# One antibody, one methylase: questions asked of an interface

## What is the target, and where does the antibody sit?

The target is a precorrin methylase from Rhodobacterales, perhaps a single domain of it. Enzymes of this family add methyl groups during the synthesis of vitamin B12. Every structure and every outcome here is computed, not measured, so real binding remains unknown.

Target sequence: MECRKMQVIAGFGFRGSAGLDSLRDALHRTAQSHRLTALATPADKAEAACLRALANDLNLPVIAVTAENLNQPKTASHSPRVQQLRKTGSVAEAAALSAAGTGARLISTRQVSHDRTATCAVAEGGT

The binder is an antibody Fv, a heavy and a light variable domain. Its residues carry the prefixes H: and L:, and target residues carry none. Numbering simply runs along each chain.

Starting design: VH: EVQLVESGGGLIQPGGSLRLSCAASGLTLSEYRMHWVRQAPGKGLEWVSVLGRSGSTQYADSVKGRFTISRNNSKNTLYLQMNSLRAEDTAIYYCARIDYTLSLSWGQGTLVTVSS VL: DIQMTQSPSSVSASVGDRVTITCRASQGIDLRLAWYQQKPGKAPQLLIYAASFLHSGVPPRFSGSGSGTDFTLTITSLQPEDFASYYCQQHSSSSTITFGGGTKVEIK

Predicted structure:
């Protein structure tokens, strides 16, 4: 049996004011930028210009995560404080975990850009 | 709605020239890597050329030196200038952009026939 | 340049059959692989991106798997509209792309 190559997915949440530098900053804070195999974000944000620019610079696909699939990772968190802190950027962890697949785990929890417009989390694929 | 519409194909004799156009709507061409891909009758897909966001270009060896990819940003139009055409250049030519999936989003194609 | 070896070149199948198409890259491309369906007289249409993710509107009978060098497209219950040609495509180079040779799925 051949060892499966691990998927390493950076999930992004961001406001409409976020730019390419906002996303780069959030990603760099994860310390995972050179091991990535894909980016991920909610489907309604997958065409955003800042994310397209980052994806082109990294030559990585963006995985558009459906609203249904974003709900899957949220069942693992039951802390009221975590729910409140995840109001903005909560999609970063959910998108990363969803795109990394069954049994995925976070290898960087949510990081926030200096300008506070973008968030990034990194997940490693399971199975 | 995003659309890519190719035009400029037709019948041309060997050695001739044609310029293909790809008019874009619903997107700004300069924000995307833009490709030309061709398909000879009954054959598979063959990459032809790319124009990067910065204006950089690359070409397949089979067309290098004969074809030139370019764009006019004010007209939001991609071009393929084809010179010194040969019979083996006969194909449907597709304009395509790289979208967020790192996959091609295709136009409808325009037919170029190179024949005596 | 990264070569994509696609097989089979054609397959004859009946409605309801399971069809499997493979692509092999000459070197590792991580998840940078897409699958396209092309019907006669039409432009190719994206089916699967990033090796395994269905494009919007693609029915779930299509699936993709693999990473690195070996990739598979599977149709689990062939429908009349699935008789078409299929192509894989890689993007490991930011400037160039390469297609597999194609697979024609025909009615038996």

The site mixes charge with grease. K5, E47 and R52 offer charges, N56 and N59 offer polar groups, and L60, P61, V62, I63 and A64 form an apolar stretch. In the starting model, H:E31 forms a salt bridge with R52, and L:D30 forms one with K5. H:Y100 and H:L102, both in CDR-H3, cover much of the apolar stretch, while L:Y49 and L:F53 rest on I63.

## S to R at position L:94

Does S to R at position L:94 cost us anything in predicted binding to the target? No cost is predicted; binding holds about level, and the starting design remains the current lead. This CDR-L3 serine only grazes N59. The arginine's side chain hydrogen-bonds to the backbone of N56 and D57 and lies against D57 and N59, but H:R33 loses its hydrogen bond to N56. The new contacts may simply offset the lost one.

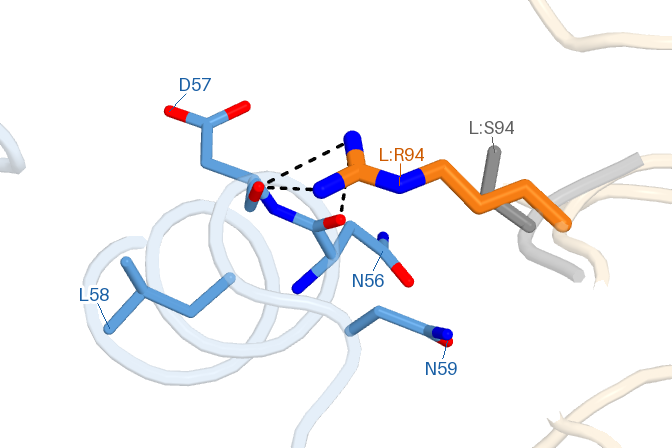
L: S to R at position 94, with the old side chain in gray, the new one in orange and target residues N56, D57, L58 and N59 in blue. Only one of the repeated predictions is pictured each time, with dashes for its possible hydrogen bonds; the discussion ignores those that don't recur across predictions.

## R to T at position H:97

Does R to T at position H:97 compromise recognition of the target? Yes, recognition is predicted to be badly compromised, and the current lead stays. The arginine, in CDR-H3, only brushes E47, and threonine has no steady contact at all. Elsewhere, the salt bridge between H:E31 and R52 disappears, while H:R53 gains one with D57. A likely reason for the drop is that threonine removes a positive charge close to the acidic E47.

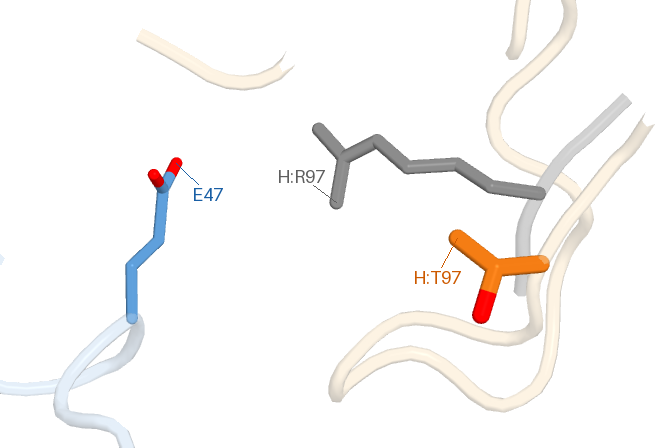
H: R to T at position 97, shown with target residue E47.

## A to G at position L:51

Would the variant with A to G at position L:51 be preferred over the current lead for engaging the target? Yes, it is predicted to bind better, and it becomes the new lead. Yet this CDR-L2 residue has no steady contact with the target, either as alanine or as glycine. The contacts therefore don't explain the gain.

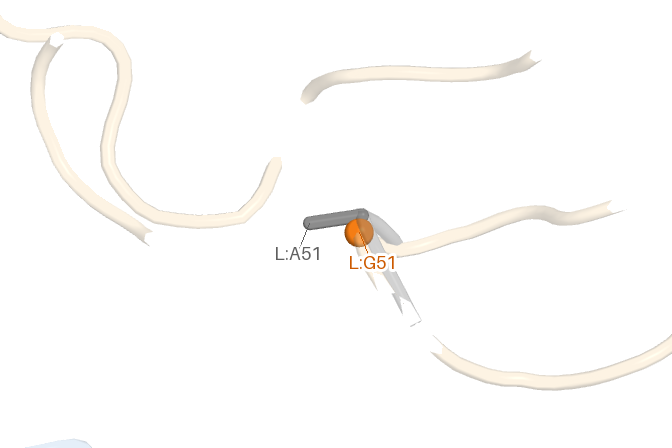
L: A to G at position 51, with no target residue close enough to be drawn.

## L to H at position H:102

Does L to H at position H:102 cost us anything in predicted binding? Yes, binding is predicted to be weaker, and the current lead stays. In CDR-H3, the leucine rests on N59, L60 and P61. Histidine keeps those contacts and adds a side-chain hydrogen bond to the backbone of L60, and H:R97 gains a salt bridge with E47. On the other side, L:D30 no longer lies against T37, and L:H91 loses its backbone hydrogen bond to N59. Histidine's greater polarity probably suits L60 and P61 less well than leucine does.

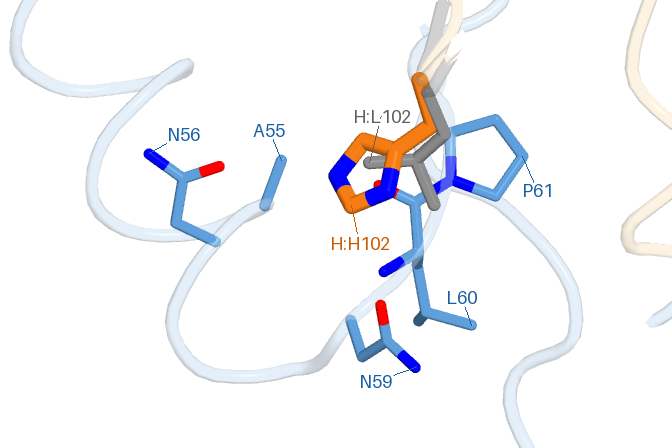
H: L to H at position 102, shown with target residues A55, N56, N59, L60 and P61.

## Y to P at position H:100

Does Y to P at position H:100 compromise recognition? No, recognition is predicted to be about the same, so the current lead is kept. The tyrosine, in CDR-H3, covers A46, E47 and V62. Proline gives up A46, touches R52 instead, and stays against E47 and V62. The backbone-to-backbone hydrogen bond with V62 survives the change. That shared bond may be why the aromatic ring can be spared.

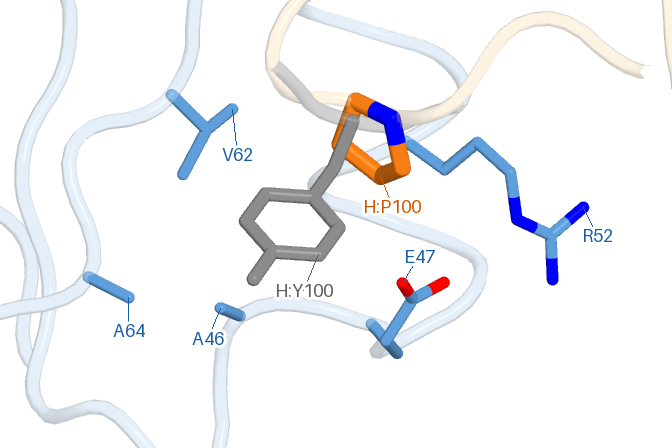
H: Y to P at position 100, shown with target residues A46, E47, R52, V62 and A64.

## D to N at position L:30

Would the variant with D to N at position L:30 be preferred over the current lead? No, the lead is predicted to bind better and stays in place. The aspartate, in CDR-L1, forms a salt bridge with K5 and lies against T37. Asparagine is almost the same size but uncharged, and it only skims both residues. The lost negative charge opposite a lysine is the likely cause.

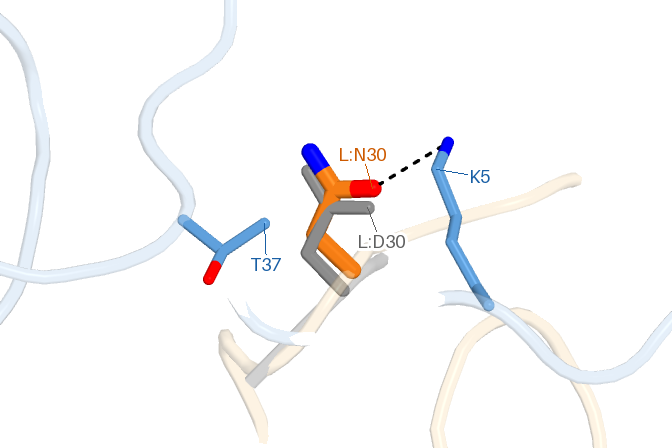
L: D to N at position 30, shown with target residues K5 and T37.

## R to H at position H:33 with L to N at position L:31

Does pairing R to H at position H:33 with L to N at position L:31 cost us anything in predicted binding? Yes, a large loss is predicted, and the current lead stays. Before the change, H:R33 in CDR-H1 hydrogen-bonds to N56, and L:L31 in CDR-L1 sits against Q7. Afterwards the model gives no dependable placement, so there are no new contacts to read. The two mutations came together, and this trial cannot divide the blame between them.

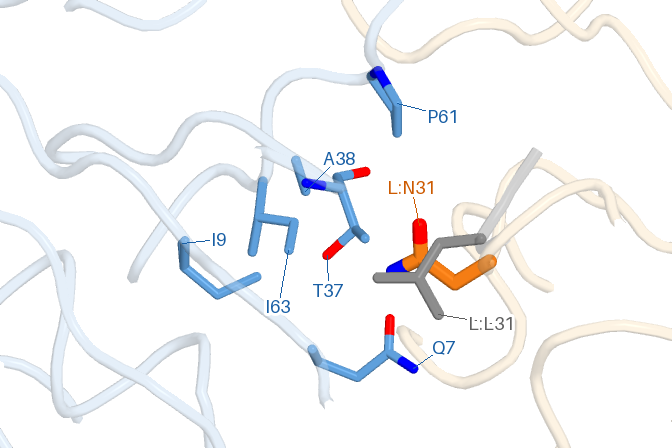
L: L to N at position 31, laid onto the earlier design's pose, with target residues Q7, I9, T37, A38, P61 and I63.

## S to R at position L:93

Does S to R at position L:93 compromise recognition of the target? No, recognition is predicted to be essentially unaffected, and the current lead is kept. Serine and arginine alike make only slight contact with N59 from this CDR-L3 position. The long, charged side chain finds no firm partner, which fits a level result.

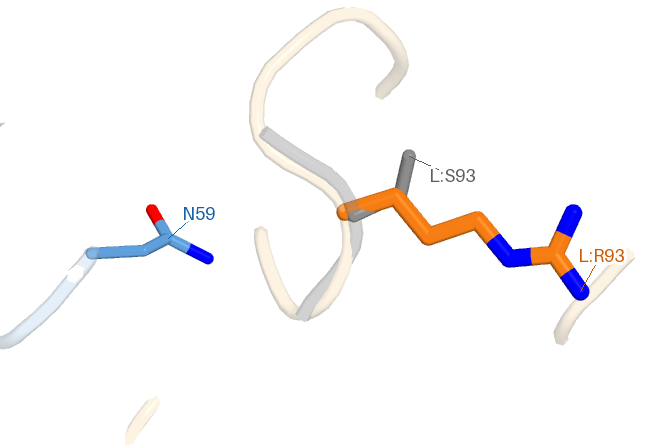
L: S to R at position 93, shown with target residue N59.

## L to V at position L:31

Would the variant with L to V at position L:31 be preferred over the current lead? No, the lead is predicted to bind far better and stays. Valine is also apolar, but it is shorter, and it only grazes Q7 and T37 where leucine lay firmly against Q7. H:R33 loses its bond to N56, and L:D30 loses its contact with T37. Greasiness alone seems not to be enough here; leucine's extra reach probably matters.

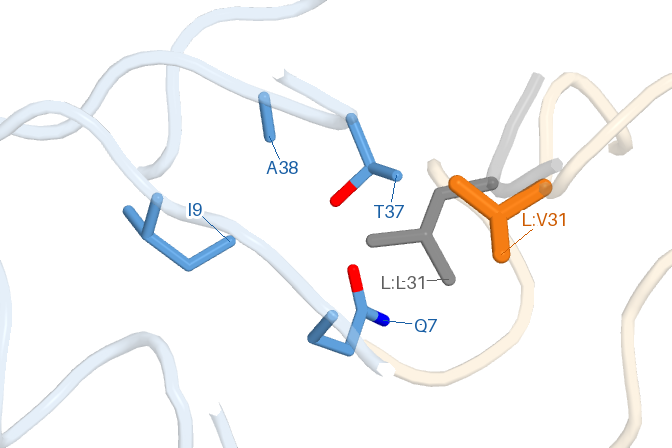
L: L to V at position 31, shown with target residues Q7, I9, T37 and A38.

## A to W at position L:50

Does A to W at position L:50 cost us anything in predicted binding? Yes, the predicted loss is large, and the current lead stays. The small alanine, in CDR-L2, sits on P61. Tryptophan keeps that contact, and its side chain hydrogen-bonds to the backbone of T37, but the whole pose shifts. H:R97 gains a salt bridge with E47, while H:R33 loses N56, H:L102 loses N59 and L:D30 loses T37. The likely problem is sheer size, which displaces contacts that were already working.

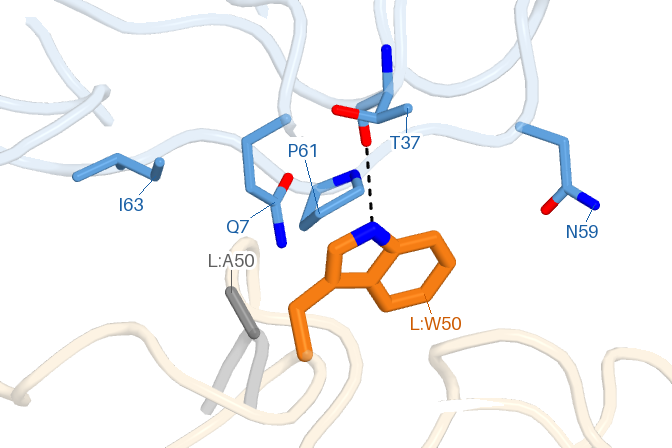
L: A to W at position 50, shown with target residues Q7, T37, N59, P61 and I63.

## S to R at position L:92

Does S to R at position L:92 compromise recognition? Yes, recognition is predicted to be worse, and the current lead stays. This CDR-L3 residue hydrogen-bonds to N59 through its own backbone, and arginine preserves that bond. The losses are nearby: L:H91 drops its backbone bond to N59, and H:R33 drops its bond to N56. Arginine's bulk may disturb these neighbors.

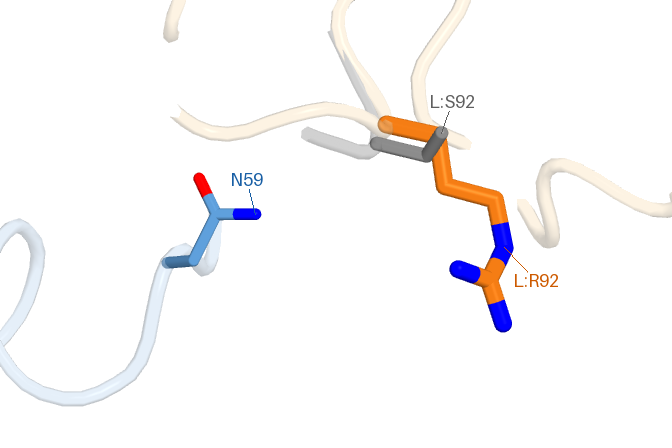
L: S to R at position 92, shown with target residue N59.

## Y to D at position H:32 with L to Y at position H:102

Would the variant combining Y to D at position H:32 with L to Y at position H:102 be preferred over the current lead? No, the lead is predicted to bind far better and stays. In the lead, H:Y32 in CDR-H1 rests on R52, and H:L102 covers N59, L60 and P61. The variant has no reliable modelled pose, so what replaces those contacts is unknown. Nor can the loss be assigned to either mutation.

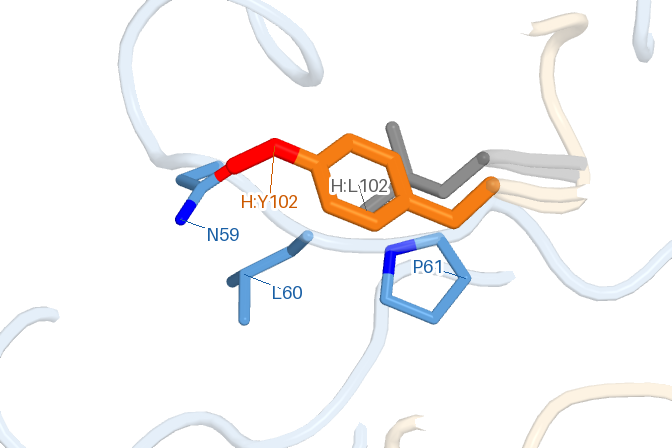
H: L to Y at position 102, shown with target residues N59, L60 and P61.

## D to S at position H:99

Does D to S at position H:99 cost us anything in predicted binding? No, it is predicted to gain binding, and the variant becomes the new lead. Neither the aspartate nor the serine makes steady contact with the target from this CDR-H3 position. The contacts offer no explanation for the improvement.

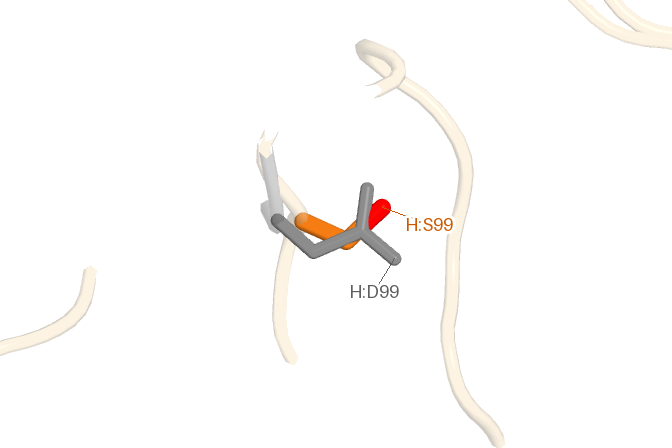
H: D to S at position 99, with no target residue close enough to be drawn.

## Y to P at position H:100 with T to N at position H:101

Does joining Y to P at position H:100 with T to N at position H:101 compromise recognition? No, recognition is predicted to improve, and the pair is carried forward as the new lead. Proline again lies against E47, R52 and V62 and keeps the backbone bond with V62. At position H:101, threonine and asparagine alike only brush P61 and V62. Nearby, H:R97 now forms a salt bridge with E47, a plausible contributor. The proline alone ranked about level in an earlier lead, but asparagine was never tried alone, so the credit stays shared.

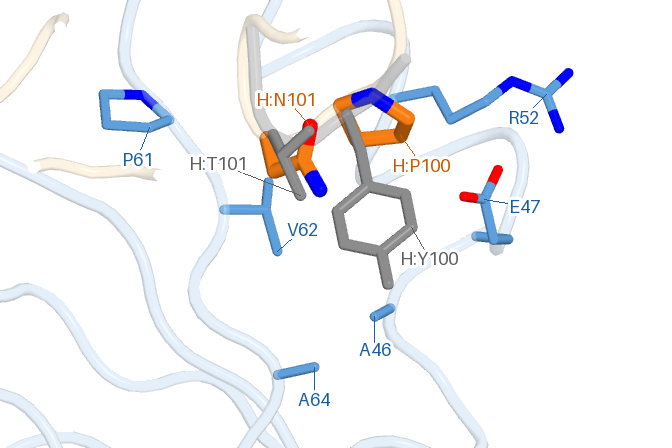
H: Y to P at position 100 and T to N at position 101, shown with target residues A46, E47, R52, P61, V62 and A64.

## Y to R at position L:49

Would the variant with Y to R at position L:49 be preferred over the current lead? No, the lead is predicted to bind far better and stays. This framework tyrosine rests on I63, and its side chain hydrogen-bonds to the backbone of A64. With arginine, the model finds no trustworthy pose. A charged side chain is probably a poor substitute for an aromatic one beside I63.

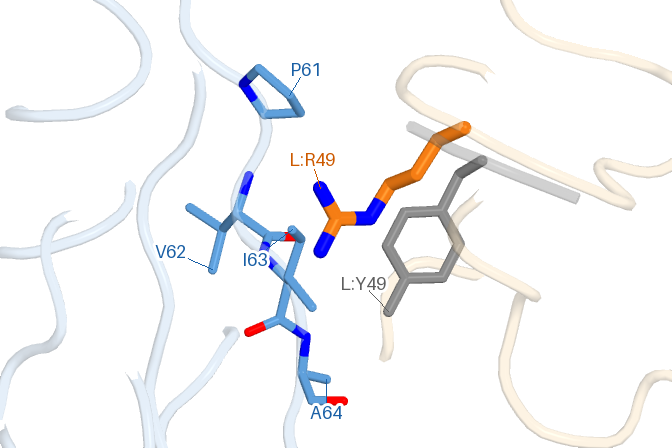
L: Y to R at position 49, laid onto the earlier design's pose, with target residues P61, V62, I63 and A64.

## E to Y at position H:31 with N to I at position H:101

Does pairing E to Y at position H:31 with N to I at position H:101 cost us anything in predicted binding? Yes, a large loss is predicted, and the current lead stays. H:E31 holds a salt bridge with R52, which tyrosine's uncharged side chain cannot form. H:N101 makes only light contact with P61 and V62. The variant has no dependable pose, and the two effects cannot be separated.

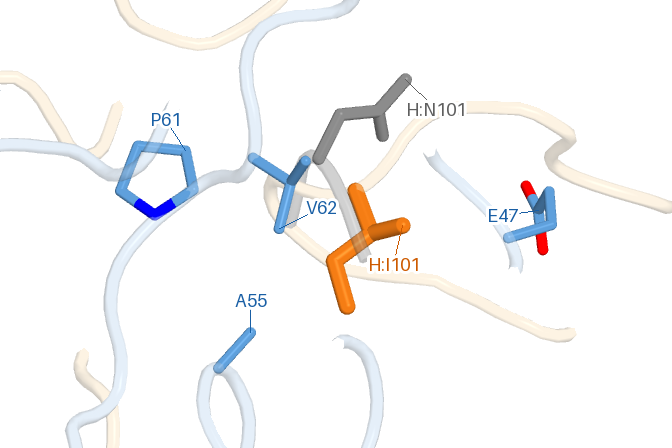
H: N to I at position 101, laid onto the earlier design's pose, with target residues E47, A55, P61 and V62.

## Which design comes out ahead?

The best design overall carries A to G at L:51, D to S at H:99, Y to P at H:100 and T to N at H:101. It is predicted to bind far better than the starting design.

Final design: VH: EVQLVESGGGLIQPGGSLRLSCAASGLTLSEYRMHWVRQAPGKGLEWVSVLGRSGSTQYADSVKGRFTISRNNSKNTLYLQMNSLRAEDTAIYYCARISPNLSLSWGQGTLVTVSS VL: DIQMTQSPSSVSASVGDRVTITCRASQGIDLRLAWYQQKPGKAPQLLIYAGSFLHSGVPPRFSGSGSGTDFTLTITSLQPEDFASYYCQQHSSSSTITFGGGTKVEIK

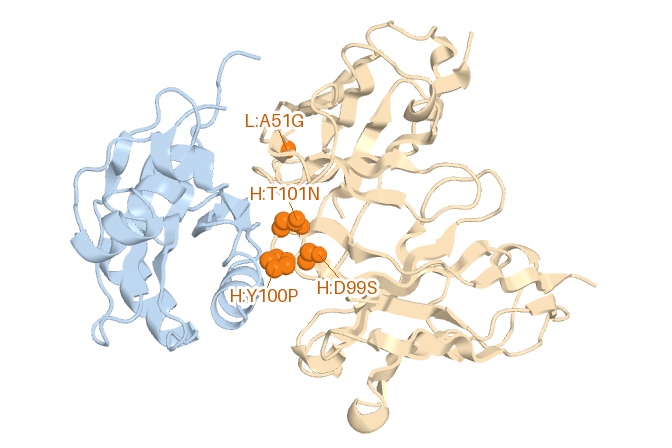
The whole final complex, with the target in pale blue, the binder in pale orange and the side chains that differ from the start as orange spheres.

## What does this target want from a binder?

The predictions favor matching charge with charge at the rim. An acid at L:30 suits K5, and a positive residue at H:97 suits E47. The salt bridge between H:97 and E47 is no guarantee, though, since it also appears in variants that rank worse. An acid at H:31 facing R52 looks sensible, but it was replaced only alongside another mutation.

Against the apolar stretch, the predictions favor leucine at H:102, tyrosine at L:49 and a small residue at L:50. Leucine at L:31 also looks important, since even valine is predicted to cost a great deal. At H:100, tyrosine and proline rank about level when swapped alone, and both keep the backbone bond with V62.

Arginine is tolerated at L:93 and L:94 but not at L:92, so neighboring positions in one loop need separate tests. The bond between H:R33 and N56 seems dispensable: it is absent from the final model and from one level variant. Finally, the gains at L:51 and H:99 come without any steady contact, a reminder that a contact list doesn't capture everything the predictions reward.